# Reshaping a minibinder for an NTR domain-containing protein

The starting design is a 67-residue minibinder with a short strand and three helices. Its target is an NTR domain-containing protein from Putridiphycobacter roseus.

Target: MPMKNVFKSILFVYLLFATSSIYACSCRDRQMKIDSAMFSKSSNEIFLGKVLKIEKEIIKKGYKRKHLRTMRVYTLEVKTNYSLSSEKSVVKIYTSTGNCGINYELGETYLISASNTISKKIGRMSSYCRRNVLERDAYEEISLLNKLVKNNS

Starting binder: PPRFLPTEEFDRLFEEVLRAVRAAKAALEASSLSPEEKDDVKEDIWFAAKDVLPNYYVDDDIKKELQ

Folding the sequences together gives this model.
């Protein structure tokens, strides 16, 4: 009797799982809105940045620089520094080329929450699971951040 | 767009990854490697852990364990 139907059913279930997991990133915690708690946390480097350049970069890293990893790299003009650890007017943000990577558009300005990595060469990363929002959609958060910086200066 | 999908399978795997990271860090700290070499090995541990969990953003959790 038809063992082909059992195989066909298994393949169909596998394809359903494969399609639903291939295009997804799972976030344990997703940053939704930047608030005073996020601003106060030194692991959150928050700034307004205009995207100047988008590239892919092959990074030599790890012990004796023997490992290669391809990453997407954004070069951004720092329009407003809320809690970056750098005073440079231009910074790079690295992100995964996979499903958890963040996508910025060239020439757009974003309110960005970034994190310093363990890697001194990569430096800063962000992801879809961190808060990244167009400036024009972030005025409430920007207003709060402006107050928080003013109170701390 | 990422979906937020915690599962029992993820939680179990994530806890095993964290346990392995802690053990690797402890062995690293006990080693005679230079501080610079230890930093390079921490980078290897960090990326290895991320490669086990390729569809999950765990960067901050693993970084916390390695600090």
């Amino acid at each position: 009797m038809p063992m082909k139907n059992v195989f066909k059913s298994i393949l169909f279930v596998y394809l359903l799982f494969a399609t639903s997991s291939i295009y997804a990133c799972s976030c344990r915690d997703r940053q939704m809105k930047i608030d005073s708690a996020m601003f106060s946390k030194s692991s959150n480097e928050i700034f307004l940045g205009k995207v100047l350049k988008i590239e892919k970069e092959i990074i030599k890293k790890g012990y004796k620089r023997k490992h290669l990893r391809t990453m997407r790299v954004y070069t951004l003009e720092v329009k407003t520094n809320y809690s970056l650890s750098s005073e440079k007017s231009v910074v790079k943000i690295y992100t995964s080329t996979g499903n958890c990577g963040i996508n910025y558009e060239l020439g757009e300005t974003y309110l960005i929450s970034a994190s310093n990595t363990i890697s001194k060469k990569i430096g800063r990363m962000s992801s879809y699971c961190r808060r990244n929002v167009l400036e024009r959609d972030a005025y409430e958060e920007i207003s709060l951040l402006n107050k928080l910086v003013k109170n701390n200066s | 767009p990422p979906r937020f999908l915690p599962t029992e399978e993820f939680d179990r795997l994530f806890e095993e990854v964290l346990r392995a990271v802690r053990a690797a860090k402890a062995a690293l700290e006990a080693s005679s490697l230079s501080p610079e070499e230890k930093d390079d090995v921490k980078e290897d541990i960090w990326f290895a852990a991320k490669d086990v969990l390729p569809n999950y953003y765990v960067d901050d959790d693993i970084k916390k364990e390695l600090q």

The binder's strand pairs with target C25, and its first helix leans on target R28. The second helix runs along target K61 to Y63 and T117 to S119, while the following loop and third helix reach target R130. Every structure and binding outcome here is a computer prediction, with nothing measured.

## F4P + D39N + F47N + N55S

Q: Binder F4 rests on target C27, F47 lies against target K61, R69 and I122, and N55 shares a backbone hydrogen bond with target S26. D39 has no lasting partner. What is the predicted binding outcome of these substitutions?

A: A large reduction, with no reliable placement of the binder. Proline may disturb the strand and asparagine covers less surface than phenylalanine, but neither is tested alone.

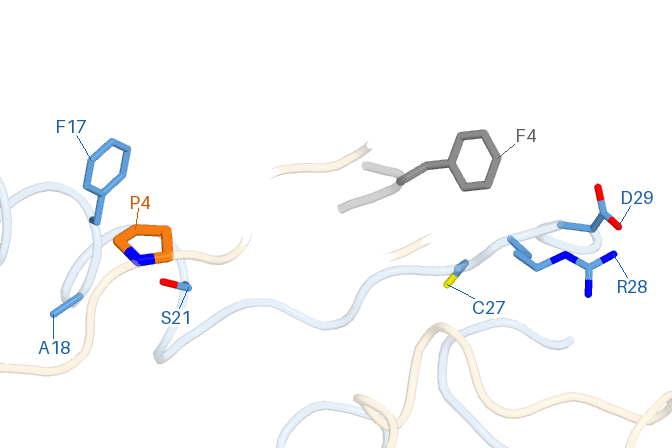
F4P is overlaid on the earlier pose near target C27, R28 and D29, with the old side chain gray, the new one orange and target residues blue. Throughout, dashed lines are the polar contacts of just the one model drawn; a bond that most other predictions lack is treated as absent in the text.

## F14H + D60K + K63P

Q: Binder F14 touches target R28, D60 forms a salt bridge with target R130, and K63 meets target N116 and I118. Could these substitutions give a tighter hold?

A: No, the predicted hold is looser, and the pose is uncertain. Reversing a charge beside an arginine and putting proline in a helix are both plausible causes.

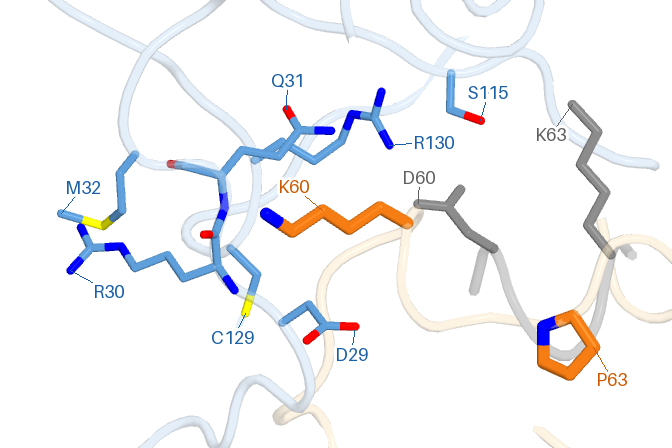
K63P and D60K are overlaid on the earlier pose, with target R30, S115 and R130.

## K50R

Q: Binder K50, in the second helix, has no consistent partner. If the K50R variant were made, would it lose grip?

A: No, its predicted grip stays about the same. The arginine only grazes target M125, apparently adding too little to matter. The starting design stays.

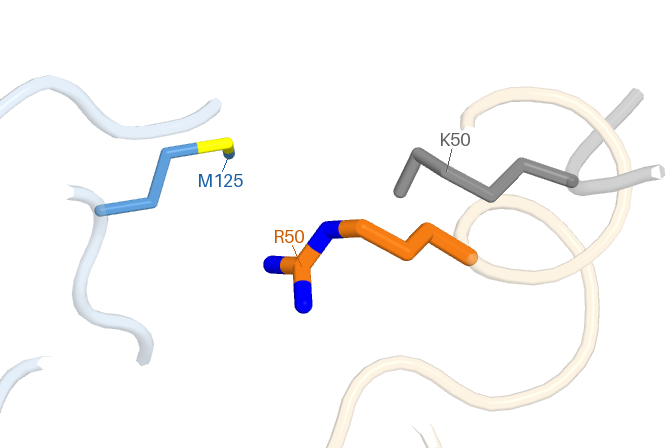
K50R is shown with target M125.

## W46Y + K50R + Y56S

Q: Binder W46 lies on target T117 and I118, K50 is unengaged, and loop residue Y56 touches target S26. Does this combination affect binding?

A: It seems to: predicted binding improves, and this becomes the best design so far. The binder shifts, with Y46 keeping the tryptophan's partners and S56 meeting target R130. R50 hydrogen-bonds to target S115, and binder L5 pairs with the backbone of target C27, although salt bridges to target R65 disappear. Since K50R alone changes little, the smaller neighbors may allow a better seating.

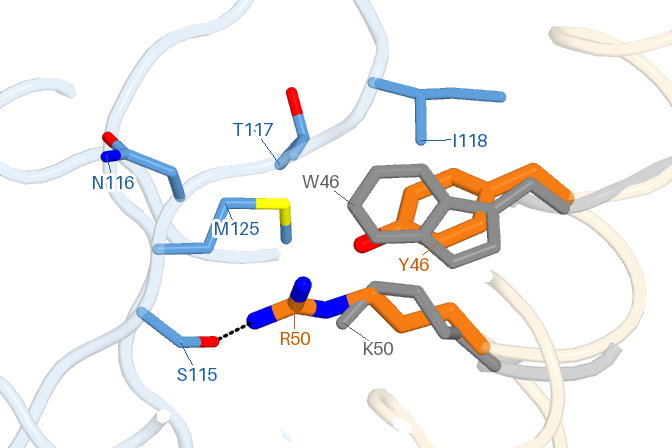
W46Y and K50R are shown with target S115 to I118 and M125, the old binder overlaid on the new pose.

## E9Y + A27S + L53Y + D59Y

Q: Binder E9 and A27 make no regular contact, L53 brushes target S26, and D59 skims target S115 and N116. How is binding predicted to respond?

A: It falls sharply, and no dependable pose emerges. The slight contacts of the old residues do not explain so large a loss.

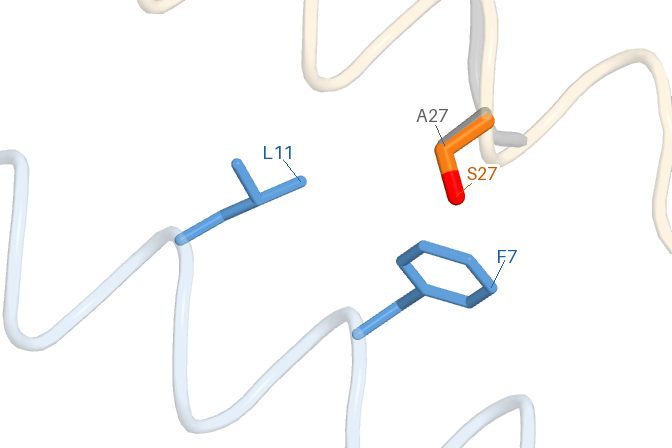
A27S is overlaid on the earlier pose near target F7 and L11.

## F10D + A24L + F47W

Q: Binder F10 covers target C27 and R28, A24 is unengaged, and F47 sits among target K61, R69, T117, S119 and I122. Could this set tighten the hold?

A: No, the modelled hold is far looser. D10 hardly reaches target S26, L24 finds no partner, and W47 keeps most of its site. The binder moves, and F4 leaves target C27. Losing the ring at position 10 is a likely contributor.

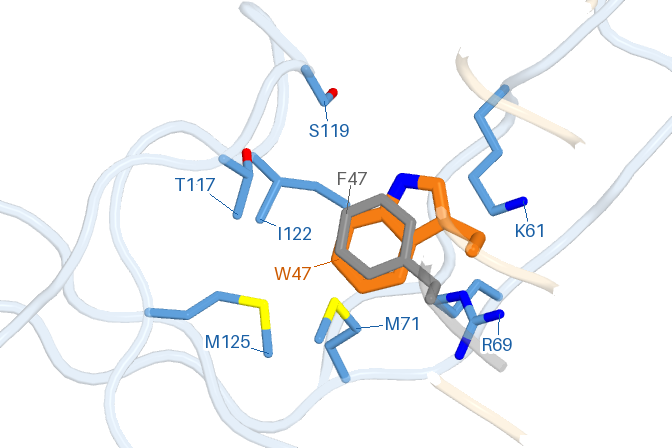
F47W is shown among target K61, R69, T117, I122 and M125.

## A24N + Y57R + K63M

Q: Binder A24 is still unengaged, Y57 lies against target D29 and K41, and K63 hydrogen-bonds to the target N116 backbone and touches target I118. Would this variant lose grip?

A: Yes, its grip is expected to loosen. N24 grazes target S9, and M63 rests on target T117 and I118 without the hydrogen bond. R57 brings positive charge near target R28, and that repulsion may contribute.

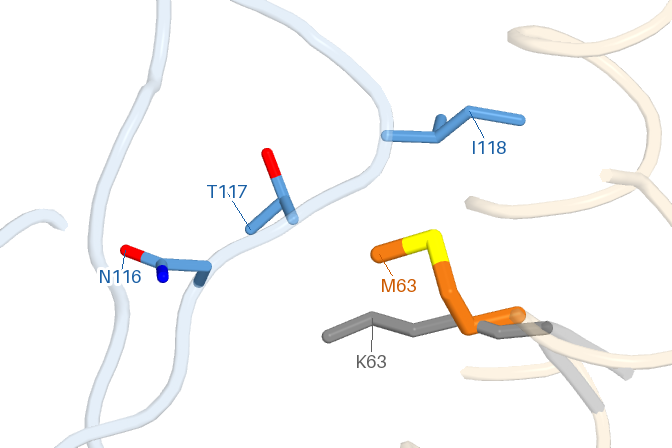
K63M is shown with target N116, T117 and I118.

## T7D

Q: Binder T7, early in the first helix, has no stable contact. Does T7D affect how the binder binds?

A: It seems to: predicted binding improves greatly, giving a new best design so far. D7 forms salt bridges with target R28 and R30, and binder R50 gains hydrogen bonds to the backbone of target N116 and M125. This substitution stands alone, so it earns the credit, probably by setting a carboxylate against a positive patch.

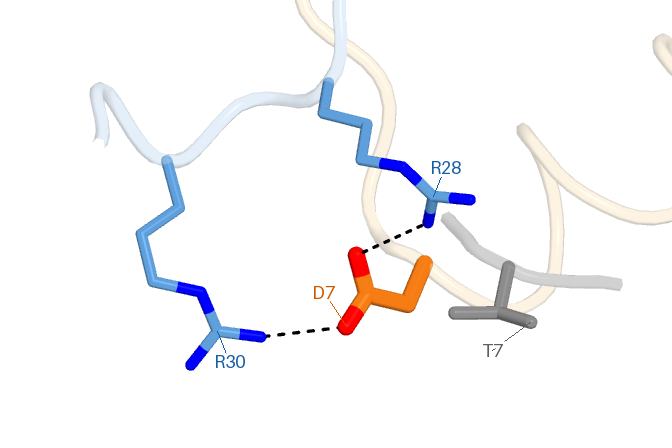
T7D is shown with target R28 and R30.

## F4L + F10Y + D60E

Q: Binder F4 touches target C27, D29 and Y128, F10 covers target C27 and R28, and D60 bonds with target K41 and S43. What outcome is predicted for these conservative substitutions?

A: A reduction. Y10 keeps its partners, but L4 no longer reaches target Y128, and E60 keeps the salt bridge while losing the hydrogen bond to target S43. Small losses of fit may add up.

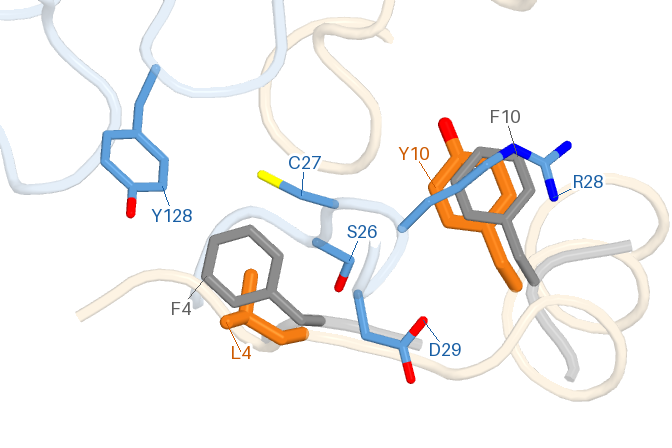
F4L and F10Y are shown with target S26 to D29 and Y128.

## F14K + A24L + V52F + N55Q

Q: Binder F14 and A24 now lack steady partners. V52 touches target Y23 and pairs with target C25 and S26, while N55 meets target S26 and C129. Could these substitutions strengthen the hold?

A: Yes, the predicted hold is tighter, and all four carry forward. Q55 hydrogen-bonds to the backbone of target R28 and C129, L24 meets target I10, and F52 keeps the backbone bond to target S26. Binder D59 gains a salt bridge with target R130. Glutamine's longer reach may help offset placing K14 near the like-charged target R28, though no substitution is isolated.

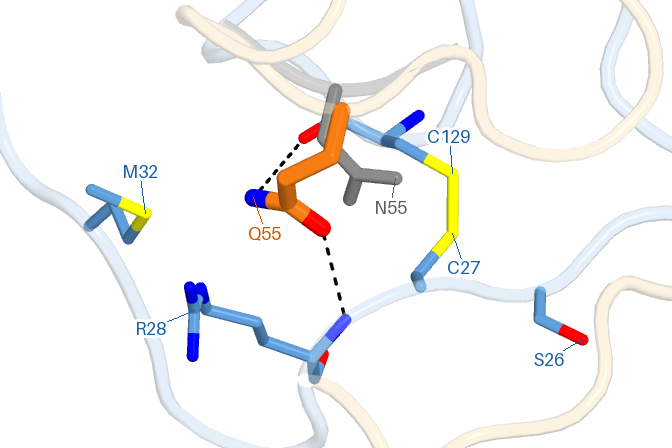
N55Q is shown with target S26, R28 and C129.

## L13V

Q: Binder L13, in the first helix, only brushes target S26. Would L13V lose grip?

A: No, the computed grip is essentially unchanged. Valine gives up a contact that was probably worth little, and L13 is retained.

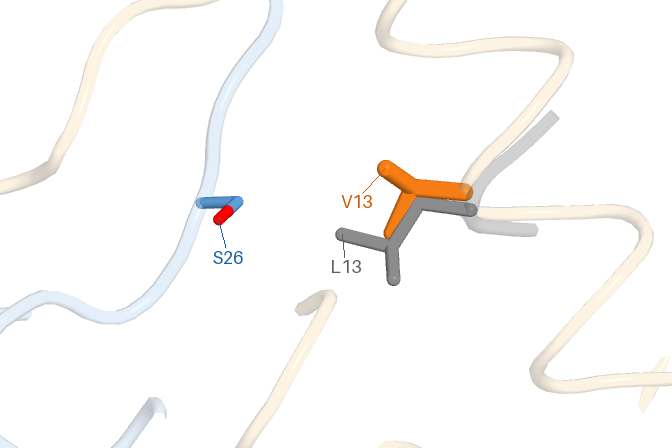
L13V is shown with target S26.

## P1A + D11Q + A23M + A27Y

Q: Binder P1 skims target A24 and N99, D11 forms a salt bridge with target R28, A23 is unengaged, and A27 grazes target I10. Does this set affect binding?

A: It seems to: predicted binding weakens greatly. M23 and Y27 add contacts along the target helix from V6 to V13, but Q11 loses the salt bridge. Binder D7 also parts from target R30 and nears the negative target D29. The added packing apparently cannot repay the poorer charge pairing.

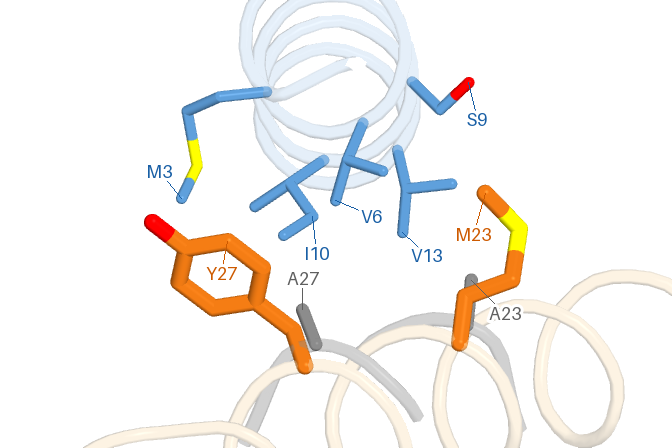
A27Y and A23M are shown with target V6, S9, I10 and V13.

## L5R + D7P + D44P

Q: Binder L5 pairs with the backbone of target C27 and D29, and D7 bridges target R28 and R30. D44 forms a salt bridge with target K61 and a hydrogen bond to the target Y63 backbone. What is the predicted outcome?

A: A large reduction. R5 preserves the strand pairing, but the prolines remove both aspartates' salt bridges, and P44 may distort the second helix. The prolines are the likelier cause.

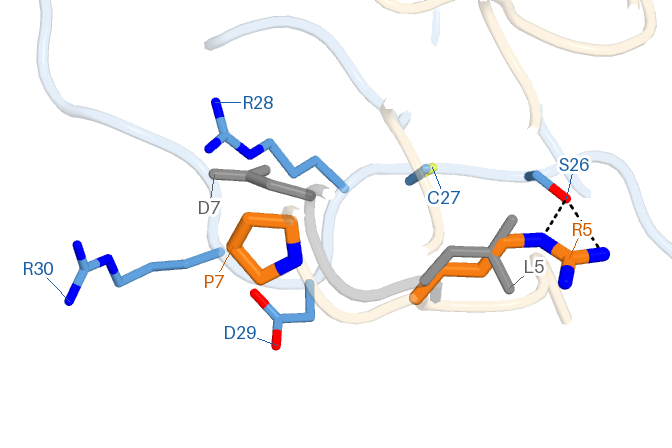
L5R and D7P are shown with target S26 to R30.

## R50F

Q: Binder R50 hydrogen-bonds to target S115, N116 and M125, yet sits near the positive target R130. Could R50F give a tighter hold?

A: No, the predicted hold is looser. The ring touches target S115 and M125, but its side chain cannot donate hydrogen bonds. Those bonds, absent when K50R was tried alone, now seem to outweigh any repulsion.

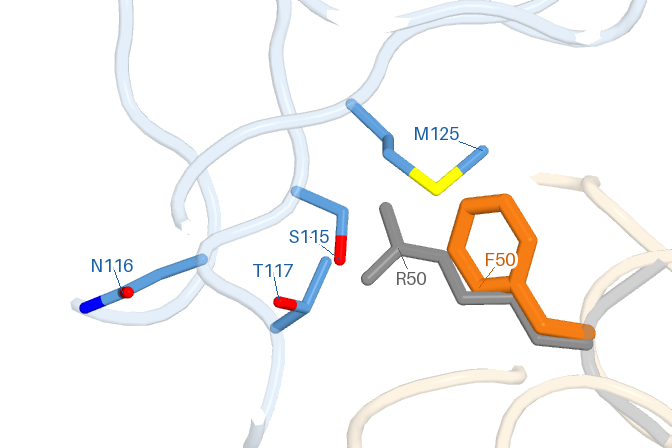
R50F is shown with target S115, N116, T117 and M125.

## F47L

Q: Binder F47 contacts target K61, R69, T117, S119, I122 and M125. Would the F47L variant lose grip?

A: No, its expected grip stays similar. Leucine keeps only target K61 and I122, suggesting that the ring's other contacts add little. F47 remains in the best design so far.

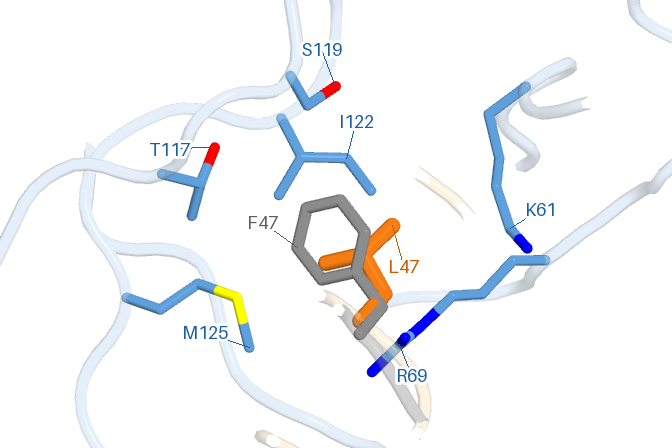
F47L is shown among target K61, R69, T117, S119, I122 and M125.

## P2Y + R50F + F52V + Q55P

Q: Binder P2 nestles among target C25, C27, C100 and Y128. R50 bonds to the target S115 loop, F52 to the target S26 backbone, and Q55 to target R28 and C129. Do these substitutions affect binding?

A: They seem to: modelled binding is much weaker. Y2 loses target C27 and C100, and the hydrogen bonds from positions 50, 52 and 55 vanish. R50F alone costs less, so the other substitutions probably add to the loss.

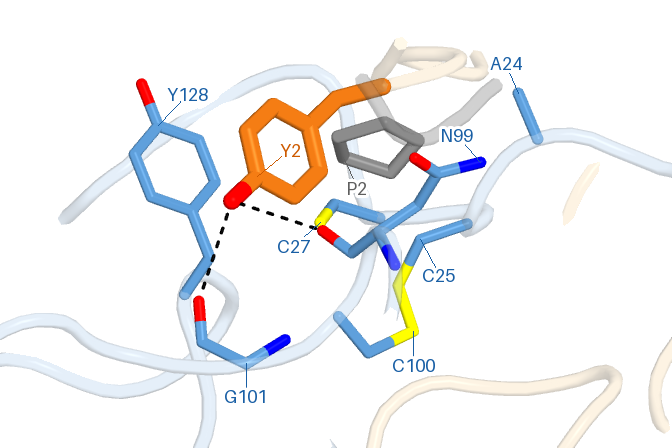
P2Y is shown with target C25, C27, C100 and Y128.

## F10N

Q: Binder F10 still covers target C27 and R28. What is the predicted binding outcome of F10N?

A: A large reduction. N10 hydrogen-bonds to target S26 and C27, but the binder shifts, P2 loses contacts, and R3 no longer pairs with target C27. The ring likely braces the strand in a way that a small polar side chain cannot, consistent with the earlier F10D variant.

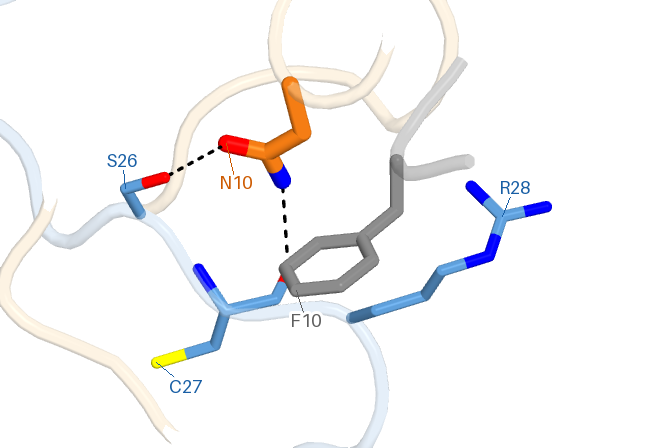
F10N is shown with target S26, C27 and R28.

## What the target wants

The best design overall carries T7D + F14K + A24L + W46Y + K50R + V52F + N55Q + Y56S. It is predicted to bind far better than the start, with a confidently modelled interface.

Final binder: PPRFLPDEEFDRLKEEVLRAVRALKAALEASSLSPEEKDDVKEDIYFAARDFLPQSYVDDDIKKELQ

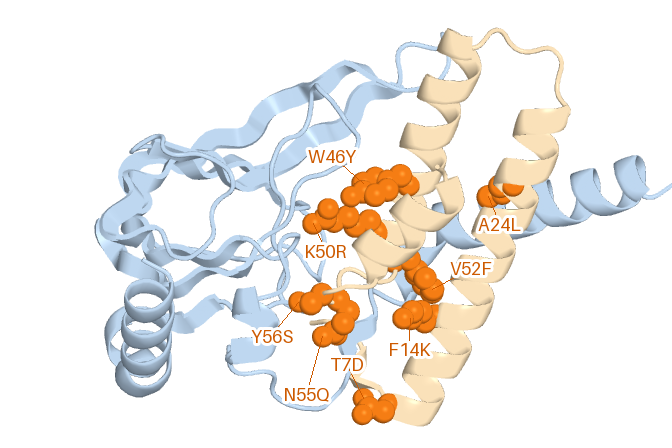
The final complex shows the target in pale blue, the binder in pale orange and the substituted side chains as orange spheres.

The predictions favor a binder strand paired along target C25 to D29, supported by an aromatic ring at position 10, with an aspartate at 7 facing target R28 and R30. At position 50 they favor arginine, donating hydrogen bonds around target S115. Position 47 accepts either phenylalanine or leucine against target K61 and I122.

With less certainty, because these positions change only in groups, they favor binder P2 and F4 beside the target's cysteines, acidic residues at 11 and 44 facing target R28 and K61, and glutamine at 55 reaching the target backbone. They disfavor small polar residues at 10, phenylalanine at 50, prolines at helical contact positions, and trading away salt bridges for extra peripheral packing.